Reshaping a nanobody against a ribonuclease P protein

This site poses a mixed chemical problem: several arginines and a glutamate lie among hydrophobic side chains on helices and strands. A binder has to cover the greasy surface while leaving the charged groups with partners or water.

The target is the ribonuclease P protein component from Lentisphaerota: MGRDPVQFGKATLKKEEKLCLHSEFDYVRCSGREFPGRLMLMVVAESPNPSGGIPRFGVICSRRFSGKAVIRNRARRLIKESFRLIKNNIRPCNVLFITRKALLGKKLLDVQKEMMYLLAKANFWIKND

The starting binder is a nanobody: QVQLQESGGGLVQAGGSLRLSCAASRSISGFFEMNWYRQPPGMQRELVATIWNGGTTEYADSVKGRFTISRDRARNTVYLQMNSLKPEDTGVYYCNAVEYDVIGDREDEYWGQGTQVTVSS

Predicted structure:
């Protein structure tokens, strides 16, 4: 049981690993399965790429989470960093993370642990550490 | 612009039931979440129930087991079935819908005008 975030393999985050278009977000919203956690809601869909693709992610951090942009940007960075550290153990997918109030004040390890749990629950986690 | 219109409120005796409806002026499939809030007399508005686009629901502890949020996408309507009502459930009930624009770092939030629910002892 580690107290620090765990990095799985090569962790450079590439541009193509982020969802960038409204249509990509709409695809996940319409086709995805929802997995609510304490810190975040995860919505995950199979990759639309016929060749299997790669895991790709997006973050929704609304003003309902916090009215302060600095706090929202920190939360987005925590989600991004968590994904970056574990992405090599994620099967191809398109996934959205929506921040929830309980994420306020949490640390990278907390976010990473829940993200791994939710991905495993959704059958998108690759167990070979 | 989206309009939300609540209906189904009224006066009911404790232990009774009411079903609230929230009709949207356009497809509810575009909203990432829809919510019911309530405002008790002299108090702040509080979240009661949530239904996410995929159908997952969550409830405030005070209403779990008694209230059920549901929807009918064909009618663009969200419902709140309220059973075993208590005087503490008295308040104005508001329908709320949220769209997210992650690219623009923006959210659009829509509110209905509310429907009064009064639970007498």

Residues are numbered sequentially along each chain, not by an antibody scheme. Every structure and binding outcome here is computed, and none is measured. Each design is compared with the reference, the best design up to that point.

1. The first mutation is G54W in CDR2, where the binder's Gly54 makes a backbone hydrogen bond to target Glu34. Grafting it onto the reference is predicted to loosen its grip. No reliable binding arrangement emerges. The loop may need glycine's flexibility, or lack room for an indole ring.

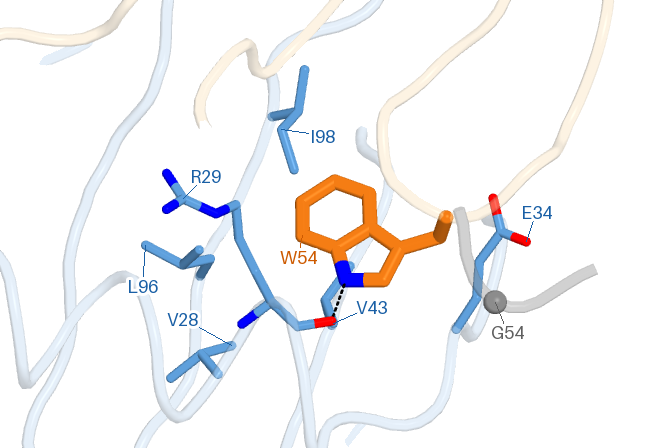
G54W is shown near target Arg29, Glu34 and Val43, with the old side chain gray, the new one orange and target residues blue. These views use one predicted model apiece and draw its polar contacts as dashes; the description keeps to bonds found in a majority of the models.

2. This design combines F32N and G54D. In CDR1, Phe32 rests against target Arg29, Ile60, Leu96 and Ile98, while Gly54 bonds to target Glu34. Predicted binding after the pair is sharply reduced, and the binder cannot be placed with confidence. Asparagine is a poor match for a greasy patch, and aspartate could repel Glu34, but their effects cannot be separated.

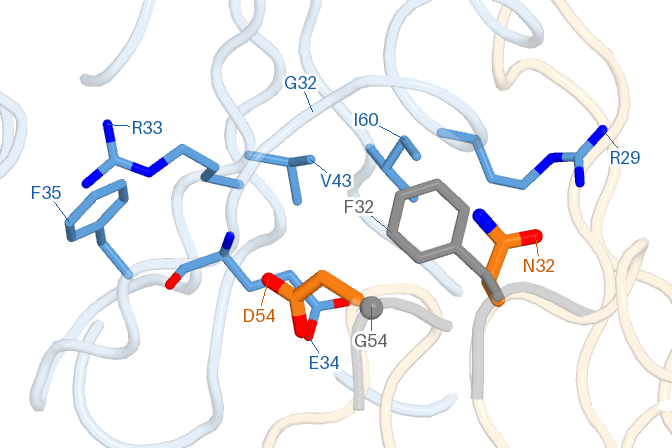
F32N and G54D are laid onto the earlier pose, near target Arg29, Glu34 and Ile60.

3. I103P and G104R alter CDR3. Ile103 touches target Cys20, Leu21 and His22, whereas Gly104 has no consistent partner. With both mutations included, the binder is expected to outbind the reference. Pro103 lies against target Cys20, Leu21 and Phe25, and Arg104 finds no lasting contact. The backbone bond from Asn53 to target Glu34 gives way to one from Gly55, and Phe32 leaves target Ile98. Proline may stiffen the loop helpfully, though neither mutation is tested alone. This design becomes the reference.

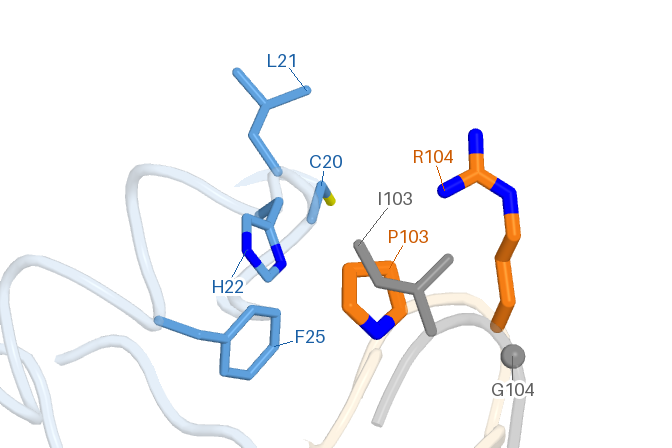
I103P and G104R are shown with target Cys20, Leu21, His22 and Phe25.

4. Next come F32Y and G54D. Phe32 now contacts target Arg29, Ile60 and Leu96, and Gly54 still bonds to target Glu34. Adding the pair to the reference greatly loosens its modelled grip, leaving no dependable pose. Tyrosine keeps the ring but adds a hydroxyl that may be awkward to bury. Since G54D also appears in design 2, it could account for much of both losses.

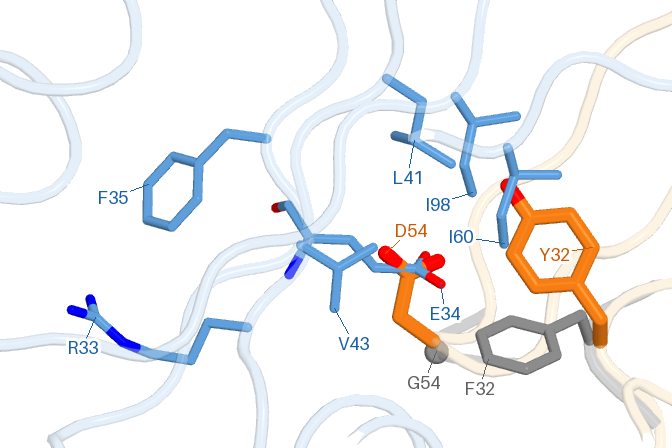
F32Y and G54D are laid onto the earlier pose, near target Glu34, Leu41 and Ile60.

5. F32R and N53D replace two residues that lean on target Arg29, with Phe32 also covering target Ile60 and Leu96. Computed binding is much reduced, and the position of the binder becomes uncertain. Arginine at 32 would bring a charge to a hydrophobic patch beside another arginine, while Asp53 would sit near target Glu34. Either could be costly.

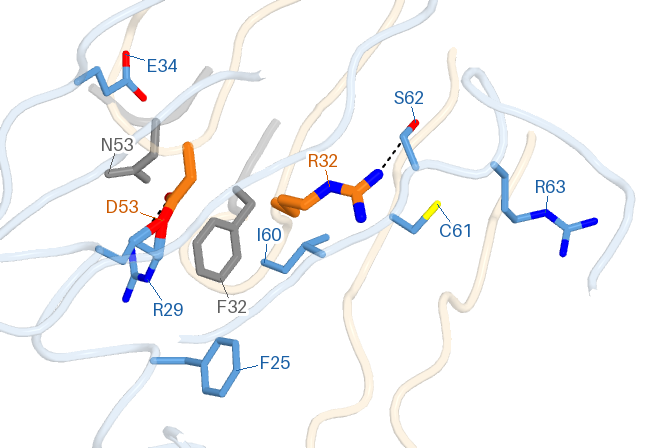
F32R and N53D are shown near target Arg29, Glu34 and Ile60.

6. G30L and E33Q both fall in CDR1. Gly30 only grazes target Arg29, and Glu33 forms a salt bridge with target Arg64. A binder carrying both is predicted to track the reference closely. Leu30 remains at the fringe of Arg29, and Gln33 merely brushes Arg64. The salt bridge thus seems dispensable, unless leucine offsets its loss. The reference stays.

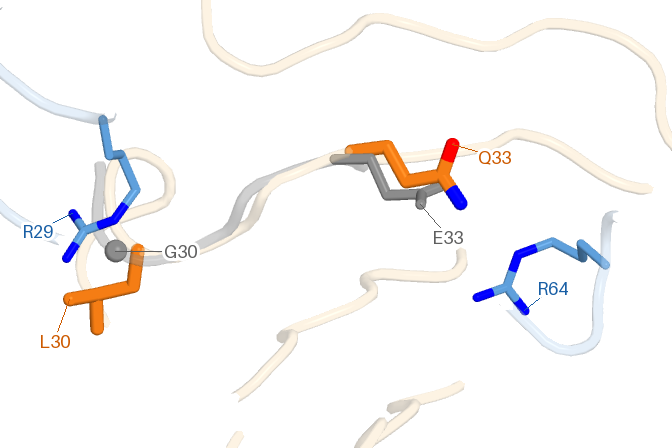
G30L and E33Q are shown with target Arg29 and Arg64.

7. G54I comes with Y100I. Gly54 supplies its backbone bond to target Glu34, and Tyr100 in CDR3 lies over target Ile60 and Ser62. Grafting these onto the reference is expected to weaken its hold severely. No trustworthy complex results. A branched side chain could strain the loop at 54, and isoleucine lacks tyrosine's broad face, so both are suspects.

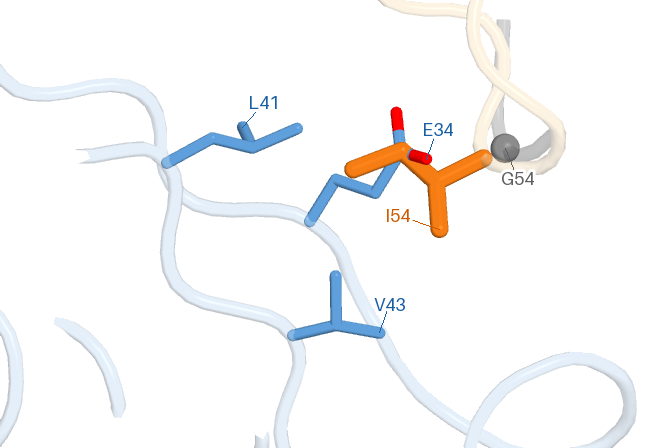
G54I is laid onto the earlier pose, near target Glu34, Leu41 and Val43.

8. F31M changes a CDR1 residue that makes only glancing contact with target Arg29. Predicted binding after this single mutation is far weaker. Met31 has no stable partner on the target, but so small a change in contacts does not explain the drop. The phenyl ring may support the loop that presents Phe32.

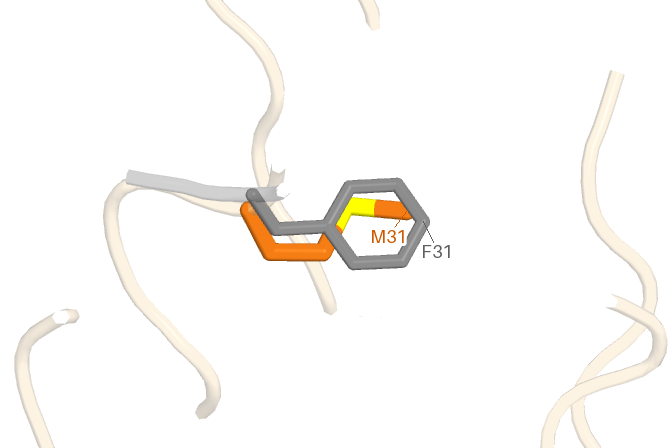
F31M is shown, with no target residue close enough to be drawn.

9. D105W replaces the CDR3 aspartate that pairs with target Arg76 in a salt bridge. As long as it is included, the binder is predicted to fall far short of the reference. The model offers no convincing pose. Tryptophan removes a complementary charge and adds considerable bulk, and either change might unsettle the loop.

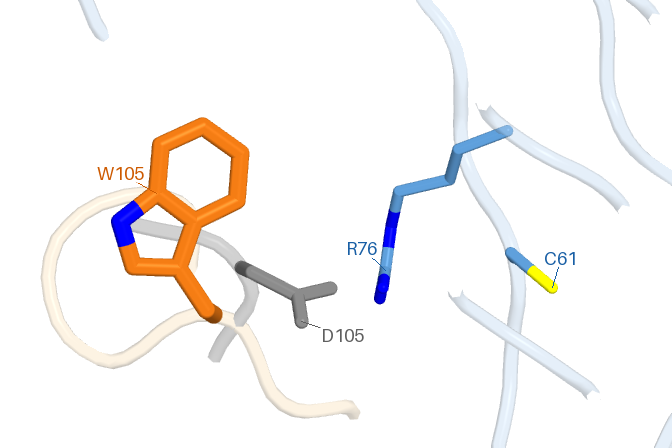
D105W is shown near target Cys61 and Arg76.

10. S29E alters a CDR1 serine whose backbone hydrogen bonds to target Arg29. Placing it in the reference leaves the predicted grip about the same. Glu29 keeps that bond and adds no salt bridge, which fits a contact that depends little on the side chain. The mutation is not carried forward.

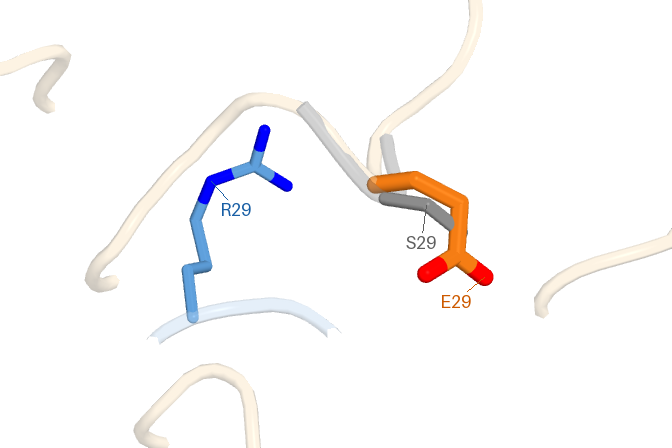
S29E is shown with target Arg29.

11. V98W changes a CDR3 valine that has no regular contact with the target. Modelled binding after this mutation is improved. The binder's Trp98 reaches target Ile60, Ser62 and Arg64, probably because its large ring spans a gap that valine leaves open. Trp52 shifts from target Ile98 to Glu34 and Pro36, and Thr56 also settles against target Glu34. Gly55 loses its hydrogen bond and Asp105 its salt bridge, so that bridge alone is unlikely to explain design 9. This is the new reference.

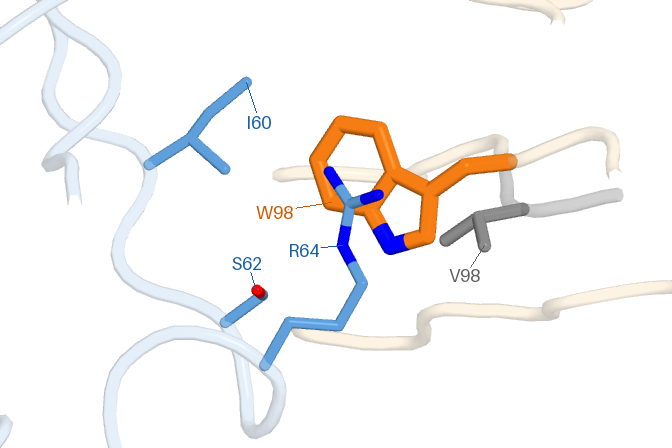
V98W is shown with target Ile60, Ser62 and Arg64.

12. This design pairs F31L with W52F. Phe31 skims target Arg29, while Trp52 in CDR2 covers target Glu34, Pro36 and Leu41. With both mutations, the binder is expected to underperform the reference by a wide margin. Leu31 has no steady partner, and Phe52 meets target Leu41 and Ile98 but no longer Glu34 or Pro36. Asp105 regains its salt bridge with target Arg76. The smaller ring may cover too little, although design 8 suggests that losing Phe31 could be enough.

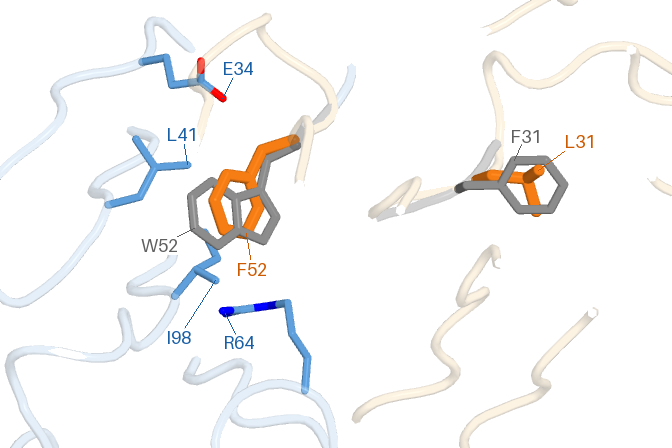
F31L and W52F are shown near target Glu34, Leu41 and Ile98, with the old binder laid onto the new pose.

13. N53R replaces the CDR2 asparagine resting on target Arg29. Grafting it onto the reference improves its predicted grip. Arg53 touches the same residue, while Ser29 loses its bond to target Arg29, Phe32 leaves target Leu96 and Trp98 leaves target Ile60. These contacts do not explain the gain, though attraction to nearby target Glu34 might contribute. The design takes over as the reference.

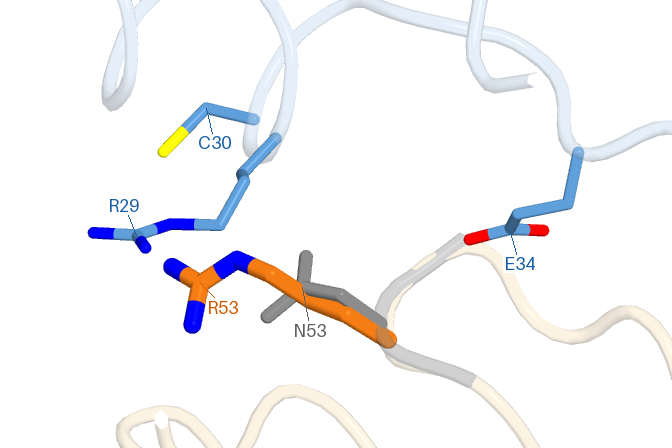
N53R is shown with target Arg29, Cys30 and Glu34.

14. R53K and P103A arrive together. Arg53 lies against target Arg29, and Pro103 by now sits against target His22. Computed binding after the pair is improved. Lys53 moves to target Cys30, Ala103 only brushes His22, and Val102 leaves target Ile60. Asp105 gains a backbone hydrogen bond to target Arg63, while Glu107 nestles against target Arg64 and bonds to its backbone. CDR3 may be settling more snugly, but neither mutation can take sole credit. Both join the reference.

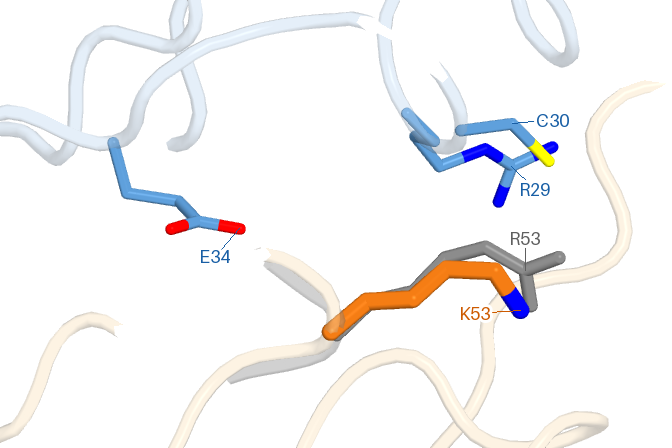
R53K is shown with target Arg29, Cys30 and Glu34.

15. F32M replaces the ring that now contacts target Arg29, Leu41, Val43 and Ile98. A binder that includes it is predicted to lag far behind the reference. Of those partners, Met32 keeps only Ile98, and Glu99 loses a salt bridge with target Arg29. New contacts from Trp52, Lys53 and Glu107 do not compensate. Methionine is hydrophobic too, so the ring's shape appears to matter.

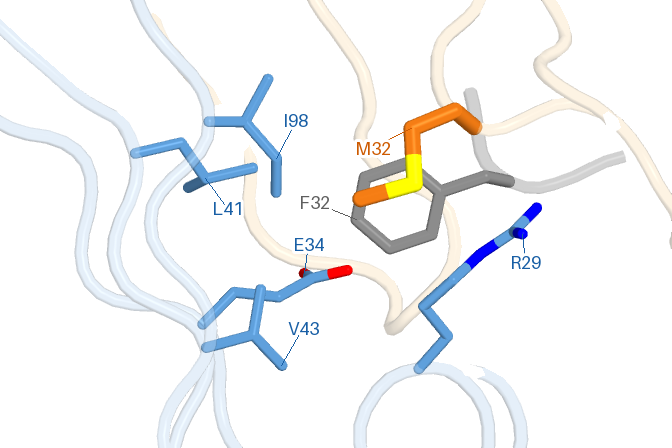
F32M is shown with target Arg29, Leu41, Val43 and Ile98.

16. W98D replaces the binder's tryptophan lying against target Arg64. Introducing it into the reference greatly loosens the predicted grip, and no credible pose remains. Aspartate might look like a natural partner for arginine, but it is short and costly to shield from water. Since even valine supports a complex, this position seems to prefer a nonpolar side chain.

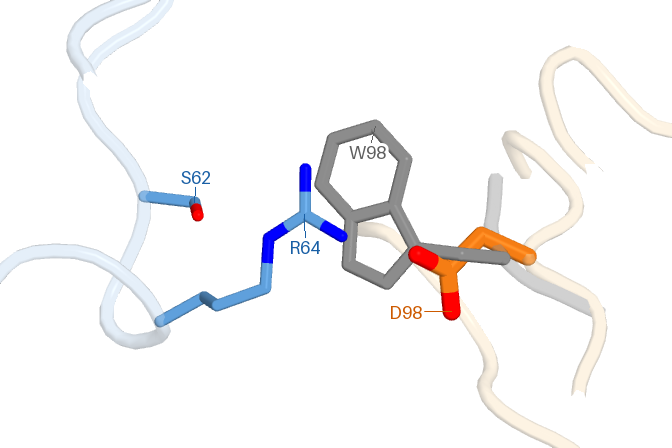
W98D is laid onto the earlier pose, near target Ser62 and Arg64.

The best overall is design 14, which differs from the start by N53K, V98W, I103A and G104R. It is predicted to bind far better than the starting nanobody, with a confidently modelled interface.

Its sequence is: QVQLQESGGGLVQAGGSLRLSCAASRSISGFFEMNWYRQPPGMQRELVATIWKGGTTEYADSVKGRFTISRDRARNTVYLQMNSLKPEDTGVYYCNAWEYDVARDREDEYWGQGTQVTVSS

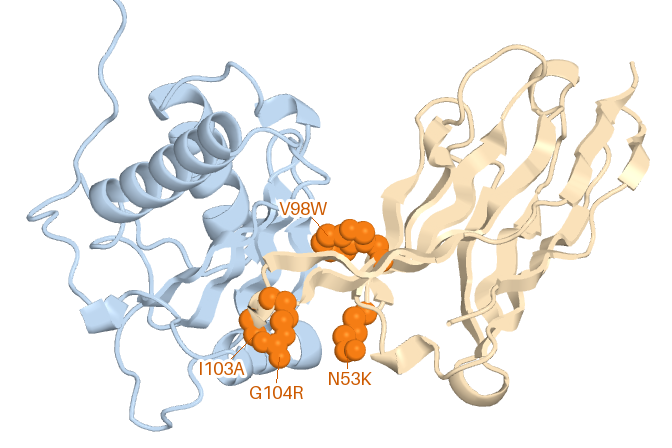
The final complex shows the target in pale blue and the binder in pale orange, with side chains that differ from the start as orange spheres.

For this target, the predictions favor aromatic rings at the heart of the interface: Phe32 on target Arg29, Leu41, Val43 and Ile98, and Trp98 against target Arg64. Trp52 over target Glu34, Pro36 and Leu41 and Tyr100 over target Ile60 and Ser62 also look worth keeping, though neither is changed alone. Phe31 appears to matter despite its scant contact.

Around these rings, the predictions favor glycine at 54, which joins Thr56 in hydrogen bonding to target Glu34, and a long, positive side chain at 53. The best design has alanine at 103, aspartate at 105, and glutamates at 33, 58 and 99 that pair with target Arg64, Arg100 and Arg29, respectively. Binder positions 29, 30 and 33 seem tolerant of the mutations tried. The modelled outcomes argue against replacing Phe31 or Phe32, adding bulk at 54 or 105, and placing an acid at 98 simply because an arginine is near.